# Side chains at work: a minibinder for an Entamoeba macrodomain

Our target was a putative MACRO domain-containing protein from Entamoeba.

Target sequence: MSKTPQDNEKKRSHTTKQNVQIDELSTWDVKGKNQQVITGYKKNEEMNKKIIVVTGDITKIQADVVVNAANSYLRGGAGVDGAIHSAAGYELYDYLRSHYKHCDTGDFKPSPGFKMPCKEILHGVGPIGENAIQLQRVYVRCLEYVRLKEYKSIAFPCISTGIFGYSNEKACPVVLEVVRDWLEVNPLWDGKIIFCCYNLTDLNIYSKFLPYYFPTTEFEDNESKNISDEVVKEKIKSNNKDLEQVKISCDQDIDKSLRQRININKKMFYYLDIKDYDLTVKEQELAIEEHSTLFKEKYVEERKDIEGLYQAKELI

Starting minibinder sequence: MTKEERDRAYWEAMLKSGVDGSLFELLLKKEHPGIDPDKAIELYDEFFRENPDPENPEEKIREYVKSL

The two are predicted to dock like this:
């Protein structure tokens, strides 16, 4: 019995053979087809093509950006944080200690991916406890960074749902609401948002709420999931009380759809710490449609603490 | 022990035992909710410098933060 050795020294393929490619993952427009819920959200098939939900090891996902569930000390931990530090190697730990003192709750700090296949890791710091505003702020800030850097994919773990004590059942609708809101006012961003669930319990929670925020049918008259607009609104309302302060009434006579988009954009301004200057309705509409240089410049100017973002401003 | 050797020991202990910056932050803020962030990080670094691989990290952290 003899075997000839194969010559396979020619190629370096370590990143492609171990990693999950984004184009191999089913998008929500396909995966959610059989889900029926009563919802106030409109079907948007192009938006649904941007959503992916999976269970698995986030460190293997070949995305431009992977979000870490970090603590404010940026010193690593258990769970996803530990897995990311293990996969990225000691260089990640050394990088965070040498570049940052801390990261405030509701914010993030970027790093290279090092030994992970992603281009950057965003070390997002969710709240301790069930603070919906701080949780939504992390997501908006990470998504805006991805938009400004023109990245095409971002993978999120479940943030704050471990030892920080945010019930997964309560966190999921809070997360999906703000991701839907962000996509509503950033329709030209053409990438993928991956929700990477650690286990089947979290996957089932996301699968329960995704049809409400990202419906695949125009109209739901059969309650197969038995989720109503009132049930989801009640969970969101209990978690989002402080956001009522930032909602404004508009005395101007404007189209209902435009008013909704303006209010969502002001929510984004709030999460990005961008002051609502004396912008007219037309200026707000233009900013929404083009993600204008003015909006981008204000955010980048306030985030000079992130060198990569500042340099991206200069390239534009 | 050099600074680099100590820092690698922290990293290895974090990966091995689940010595957890998130657990430390949770417990410290519970006991001292108004603590200055720069001070909190100094306390974290001091604790793990002296306890790089504690046998019962949650219990040890609870004892430490209550003693402050």
């Amino acid at each position: 019995m003899s075997k000839t050795p194969q010559d396979n020294e020619k190629k370096r393929s370590h990143t492609t053979k171990q990693n999950v490619q984004i184009d191999e993952l089913s998008t929500w427009d396909v995966k959610g087809k059989n889900q029926q819920v009563i919802t106030g959200y409109k079907k948007n098939e192009e938006m649904n093509k941007k959503i992916i939900v999976v269970t698995g090891d986030i460190t293997k996902i070949q995305a431009d950006v992977v979000v870490n569930a970090a603590n404010s000390y940026l010193r690593g931990g258990a769970g996803v944080d530990g897995a990311i530090h293990s996969a990225a190697g000691y260089e990640l730990y050394d990088y965070l200690r040498s570049h940052y003192k801390h990261c405030d709750t509701g914010d993030f700090k970027p790093s290279p991916g090092f030994k992970m296949p992603c281009k950057e890791i965003l070390h997002g710091v969710g709240p301790i406890g069930e603070n919906a505003i701080q949780l939504q702020r992390v997501y908006v800030r990470c998504l805006e960074y991805v938009r400004l850097k023109e990245y095409k994919s971002i993978a999120f773990p479940c943030i704050s749902t471990g030892i920080f004590g945010y019930s997964n059942e309560k966190a999921c609708p809070v997360v999906l609401e703000v991701v839907r809101d962000w996509l509503e006012v950033n329709p030209l961003w053409d990438g993928k948002i991956i929700f990477c669930c650690y286990n089947l319990t979290d996957l089932n929670i996301y699968s329960k709420f995704l049809p409400y925020y990202f419906p695949t049918t125009e109209f739901e008259d059969n309650e197969s999931k038995n989720i109503s607009d009132e049930v989801v609104k009640e969970k969101i309302k209990s978690n989002n009380k402080d956001l009522e302060q930032v909602k404004i009434s508009c005395d101007q006579d404007i189209d209902k759809s435009l008013r909704q988009r303006i209010n969502i954009n002001k929510k984004m301004f709030y999460y990005l710490d961008i002051k609502d200057y004396d912008l007219t309705v037309k200026e707000q509409e233009l900013a929404i449609e083009e993600h204008s240089t003015l909006f981008k410049e204000k955010y980048v100017e306030e985030r000079k603490d992130i060198e990569g973002l500042y340099q991206a401003k200069e390239l534009i | 022990m050099t600074k680099e050797e100590r820092d690698r020991a922290y990293w290895e202990a974090m990966l091995k035992s689940g010595v957890d910056g998130s657990l430390f932050e949770l417990l410290l803020k519970k006991e001292h909710p108004g603590i200055d962030p720069d001070k909190a990080i100094e306390l974290y670094d001091e604790f793990f410098r002296e306890n790089p691989d504690p046998e019962n990290p949650e219990e040890k952290i609870r004892e430490y933060v209550k003693s402050l």

Every structure and every effect on binding described here was predicted by computation, not measured.

## Step 1

We began with G21E and F24L in the binder's second helix, and predicted affinity was much lower. G21 had made a backbone-to-backbone hydrogen bond with target G76, whereas glutamate only grazed that loop. Leucine lost the phenylalanine's packing against target Y73. Either loss could have mattered, and the starting design remained the current lead.

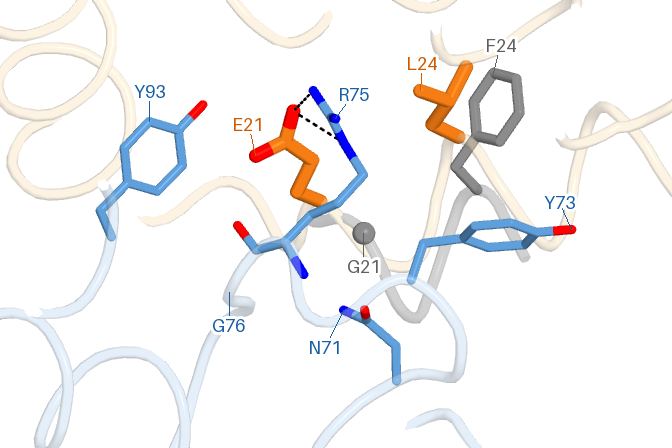
G21E and F24L with target N71, Y73, R75, G76 and Y93, showing old side chains in gray, new ones in orange and target residues in blue. Only one of the repeated predictions is pictured each time, with dashes for its possible hydrogen bonds; some don't hold up in repeat predictions, and the text doesn't count them.

## Step 2

R8L with S22M was predicted to impair binding severely. Leucine still lay against target Y90. Methionine reached target A69 and A70 and kept F164, but gave up the serine's hydrogen bond to N71. That polar bond may have been worth more than the added bulk.

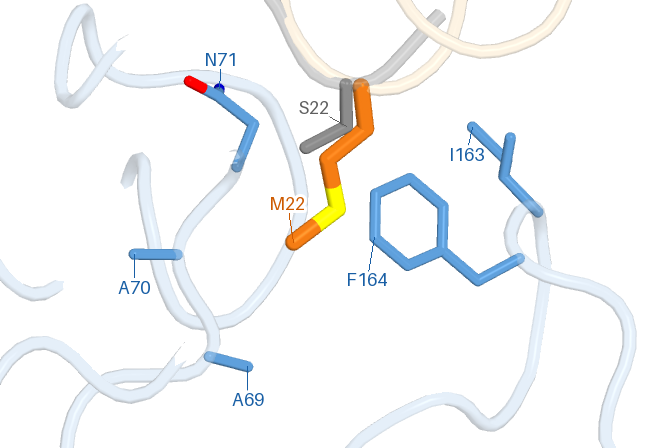
S22M with target A69, A70, N71, I163 and F164.

## Step 3

With E4M and L26E, the modelled interface deteriorated sharply. Both positions made only glancing contact, but the second replacement put a charge beside the target's hydrophobic I128, probably a poor match. Next door, binder E25 lost its hydrogen bond to the backbone of target S72. A new salt bridge from binder D38 to target K101 did not compensate.

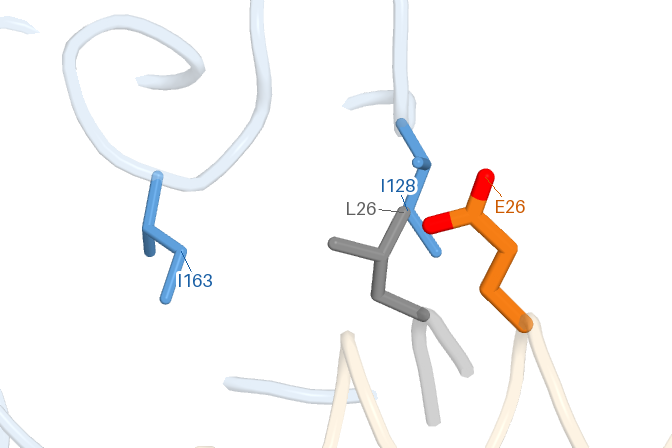
L26E with target I128 and I163.

## Step 4

Next came D20I and L23A, a variant far less likely to bind, by the model. Binder D20, in a loop, had rested against target G77 and A78, and binder L23 had covered target I163. The variant could not be placed reliably, so we could only suspect that alanine was too short or that the loop needed its aspartate.

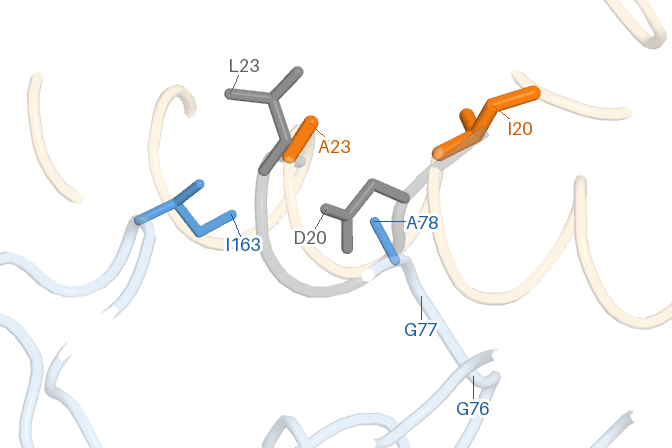
D20I and L23A, laid onto the earlier design's pose, with target G76, G77, A78 and I163.

## Step 5

E4K, M14K, S22K and E25D together lowered predicted affinity greatly. No dependable binding geometry emerged, leaving only the old contacts as clues. Binder M14 had touched target G76, H85 and Y93, while binder S22 and E25 had hydrogen-bonded to target N71 and S72, respectively. Lysine may have been too large at 22, and aspartate too short at 25.

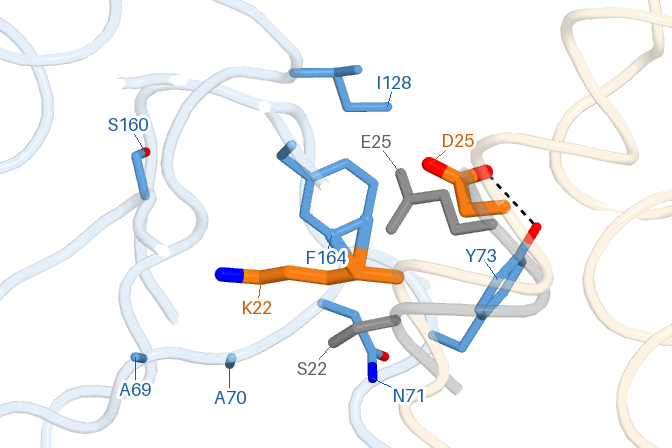
E25D and S22K with target A69, A70, N71, Y73, I128, S160 and F164.

## Step 6

The combination of R8L, M14Q, L23K and E25R was predicted to impair binding badly. Its position on the target was uncertain. Chemically, it put a charge where leucine had met target I163 and reversed the charge of the glutamate that had bonded to target S72. Both were plausible liabilities, though neither was tested alone.

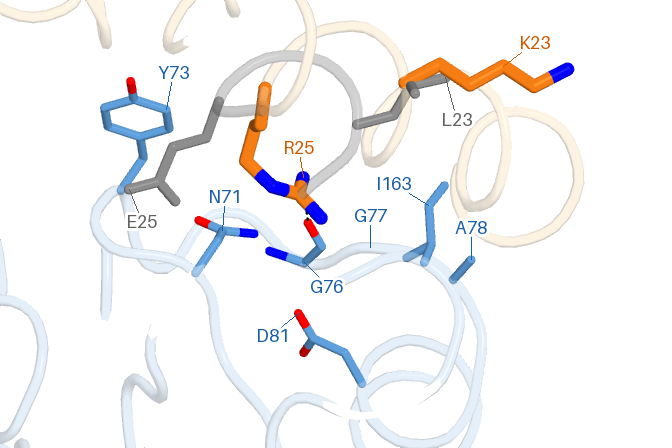
E25R and L23K with target N71, Y73, G76, G77, A78, D81 and I163.

## Step 7

With Y10M and I41V, the modelled interface improved, and this variant became the current lead. Position 10 still only brushed target Y93 and R97. In the third helix, valine kept target Y73 but let go of H102, which now hydrogen-bonded to binder D38. D38 also settled against target K101, and binder L26 against target I128. Perhaps the smaller valine let the helix sit differently, but the credit belonged to the pair.

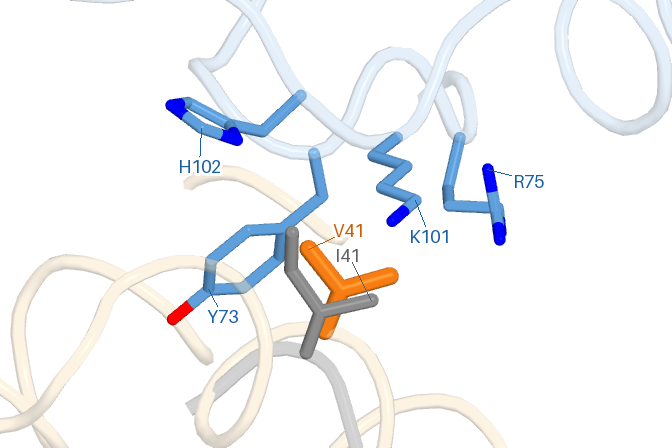
I41V with target Y73, R75, K101 and H102.

## Step 8

L15Y, E25M, L28Q and A40I made the design much less likely to bind, by the model. No trustworthy arrangement of the complex was found. Methionine could not reproduce the glutamate's hydrogen bonds to target S72. Larger side chains may also have crowded target G82 and S86, where binder L15 had sat, and target Y73, where binder A40 had sat.

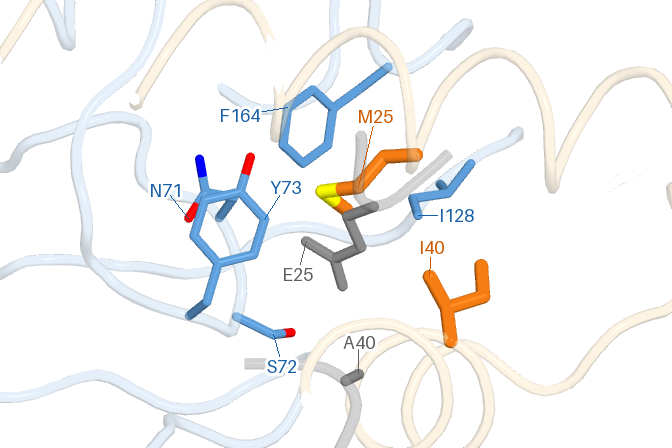
E25M and A40I with target N71, S72, Y73, I128 and F164.

## Step 9

Then came V19I, Y44F, F48L and D53N. Predicted affinity was higher, and all four entered the current lead. Binder F44 lay against target Y73 and R75 as tyrosine had, suggesting that the hydroxyl was dispensable. Binder I19 now skimmed target G77, position 48 still skimmed target Y93, and position 53 had no lasting contact. Binder M14 even lost target H85, so the contacts did not explain the gain.

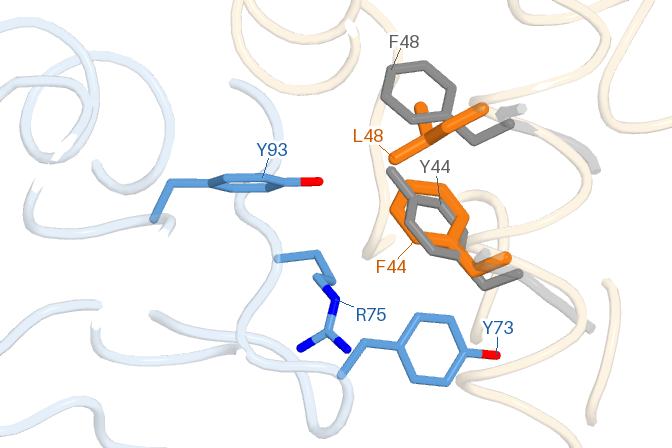
Y44F and F48L with target Y73, R75 and Y93.

## Step 10

After E25L, L26V, P37Y and D38E, the modelled interface deteriorated greatly. L25 kept target Y73 but lost the hydrogen bonds to S72, and E38 lost the one to target H102. The backbone bond between binder G21 and target G76 went too. Y37 still met target H102, and V26 nestled against target I128 and F164, but packing apparently could not replace the polar links.

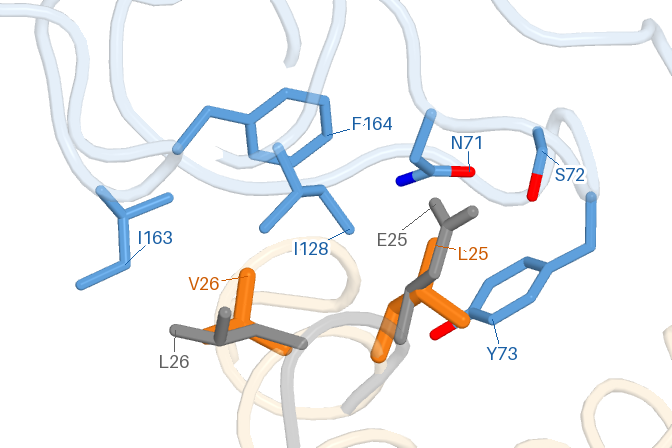
E25L and L26V with target N71, S72, Y73, I128, I163 and F164.

## Step 11

I19N and D38S gave a much lower predicted affinity. Asparagine lost the isoleucine's faint contact with target G77. Serine only grazed target K101 and H102, without the aspartate's hydrogen bond. Since glutamate had also lost that bond, position 38 seemed to need both a carboxylate and the appropriate reach.

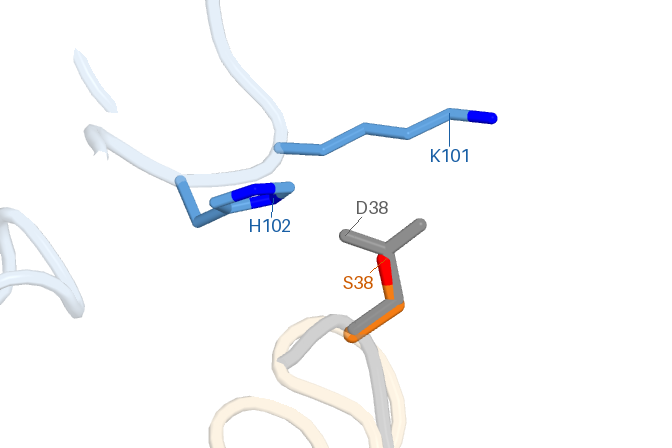
D38S with target K101 and H102.

## Step 12

M10D with I19Q was predicted to impair binding strongly. Here the contacts told us little: position 10 lost a fleeting touch with target R97 but stayed near Y93, and position 19 stayed near target G77. Both polar replacements at 19 had now accompanied large setbacks, hinting that this binder loop preferred a hydrophobic residue.

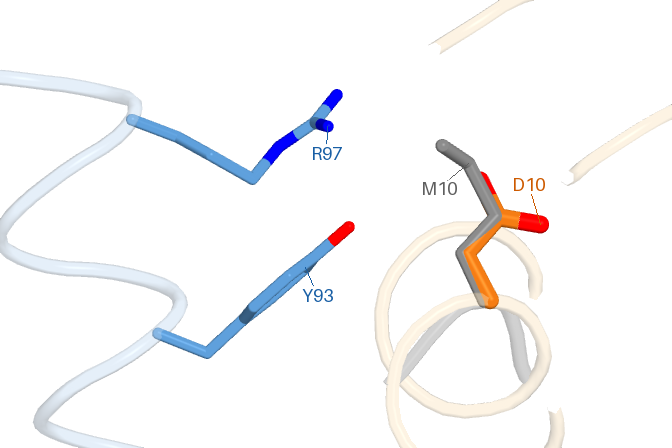
M10D with target Y93 and R97.

## Step 13

D7V, W11Y, M14E and L28W left the design less likely to bind, by the model. The first helix did gain hydrogen bonds, from Y11 to the backbone of target H85, and from E14 to target Y93 and the G76 backbone. However, valine gave up the salt bridge to target R97, and binder D20 lost its hold on target A78. W28 remained marginal beside target Y73. The losses may have outweighed the new bonds.

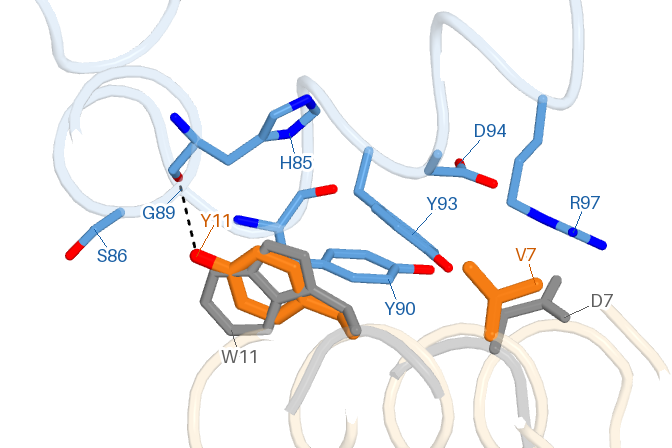
W11Y and D7V with target H85, S86, G89, Y90, Y93, D94 and R97.

## Step 14

A13S and P52L were predicted to improve binding, and both joined the current lead. Neither position, one in the first helix and one in a loop, touched the target consistently before or after. The only new contact brought binder R49 near the similarly charged target R97, which hardly explained a gain. An effect on the binder's own shape was possible.

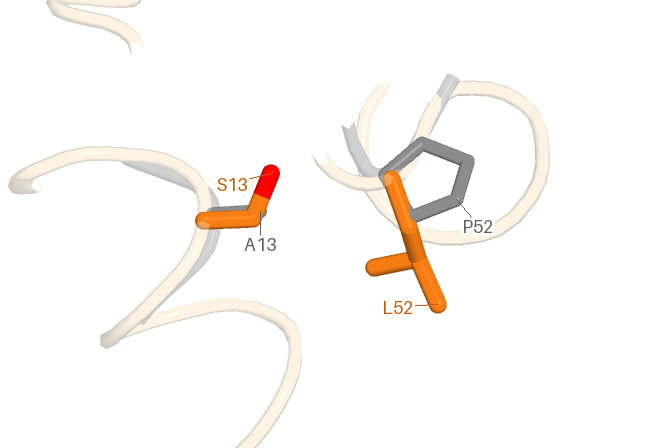
A13S and P52L, with no target residue close enough to be drawn.

## Step 15

With R8I and G21H, predicted affinity was far lower. Isoleucine retained target Y90. Histidine hydrogen-bonded to the backbone of target R75 and G76, but the glycine's backbone-to-backbone bond disappeared. Binder D20 also lost target G77 and its bond to A78, and binder M14 lost target R75. As with glutamate earlier, a side chain at 21 probably disturbed the close fit against this loop.

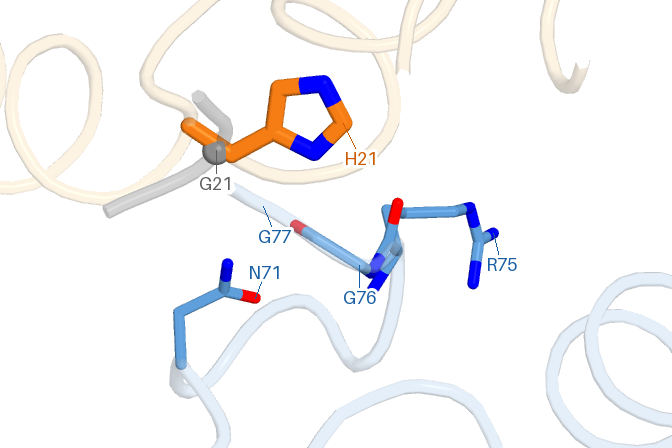
G21H with target N71, R75, G76 and G77.

## What this target wanted from a binder

The best design was the one from step 14, carrying Y10M, A13S, V19I, I41V, Y44F, F48L, P52L and D53N. Its predicted affinity was far higher than that of the start, and its interface was modelled with confidence.

Final sequence: MTKEERDRAMWESMLKSGIDGSLFELLLKKEHPGIDPDKAVELFDEFLRENLNPENPEEKIREYVKSL

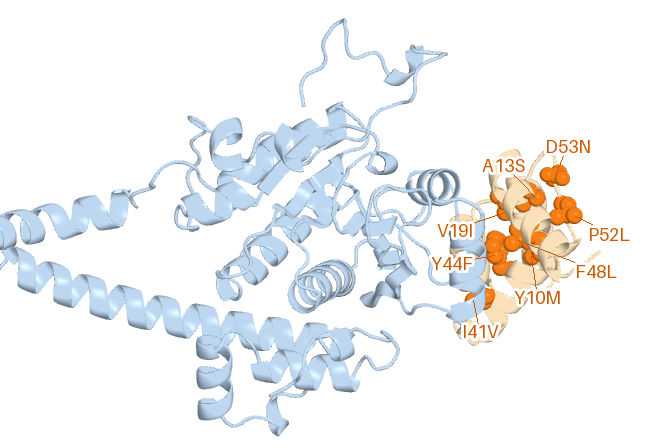
The whole final complex, with the target in pale blue, the binder in pale orange and side chains that differ from the start as orange spheres.

So what did the predictions favor? Replacements always came in groups, so each preference was an inference. At the center, they favored a close polar fit to the target loop from N71 to A78: aspartate at binder position 20 for the A78 backbone, glycine at 21 for G76, serine at 22 for N71 and glutamate at 25 for S72.

Around that center, they favored hydrophobic packing. Binder L23 and L26 met target I163, while binder F24, A40, V41 and F44 surrounded target Y73. In the first helix, W11 lay against target Y90 and Y93, and M14 against target R75 and G76. Aspartates suited the target's basic and polar residues, with binder D7 paired to R97, D38 to K101 and H102, and D45 to R75 and R97.

The predictions argued against bulk at binder positions 21 and 22, charges facing target I128 or I163, polar residues at binder 19, and any of the tested departures from binder E25 or D38. They favored keeping the central hydrogen bonds intact while making uncharged replacements around the edge of the interface and beyond it.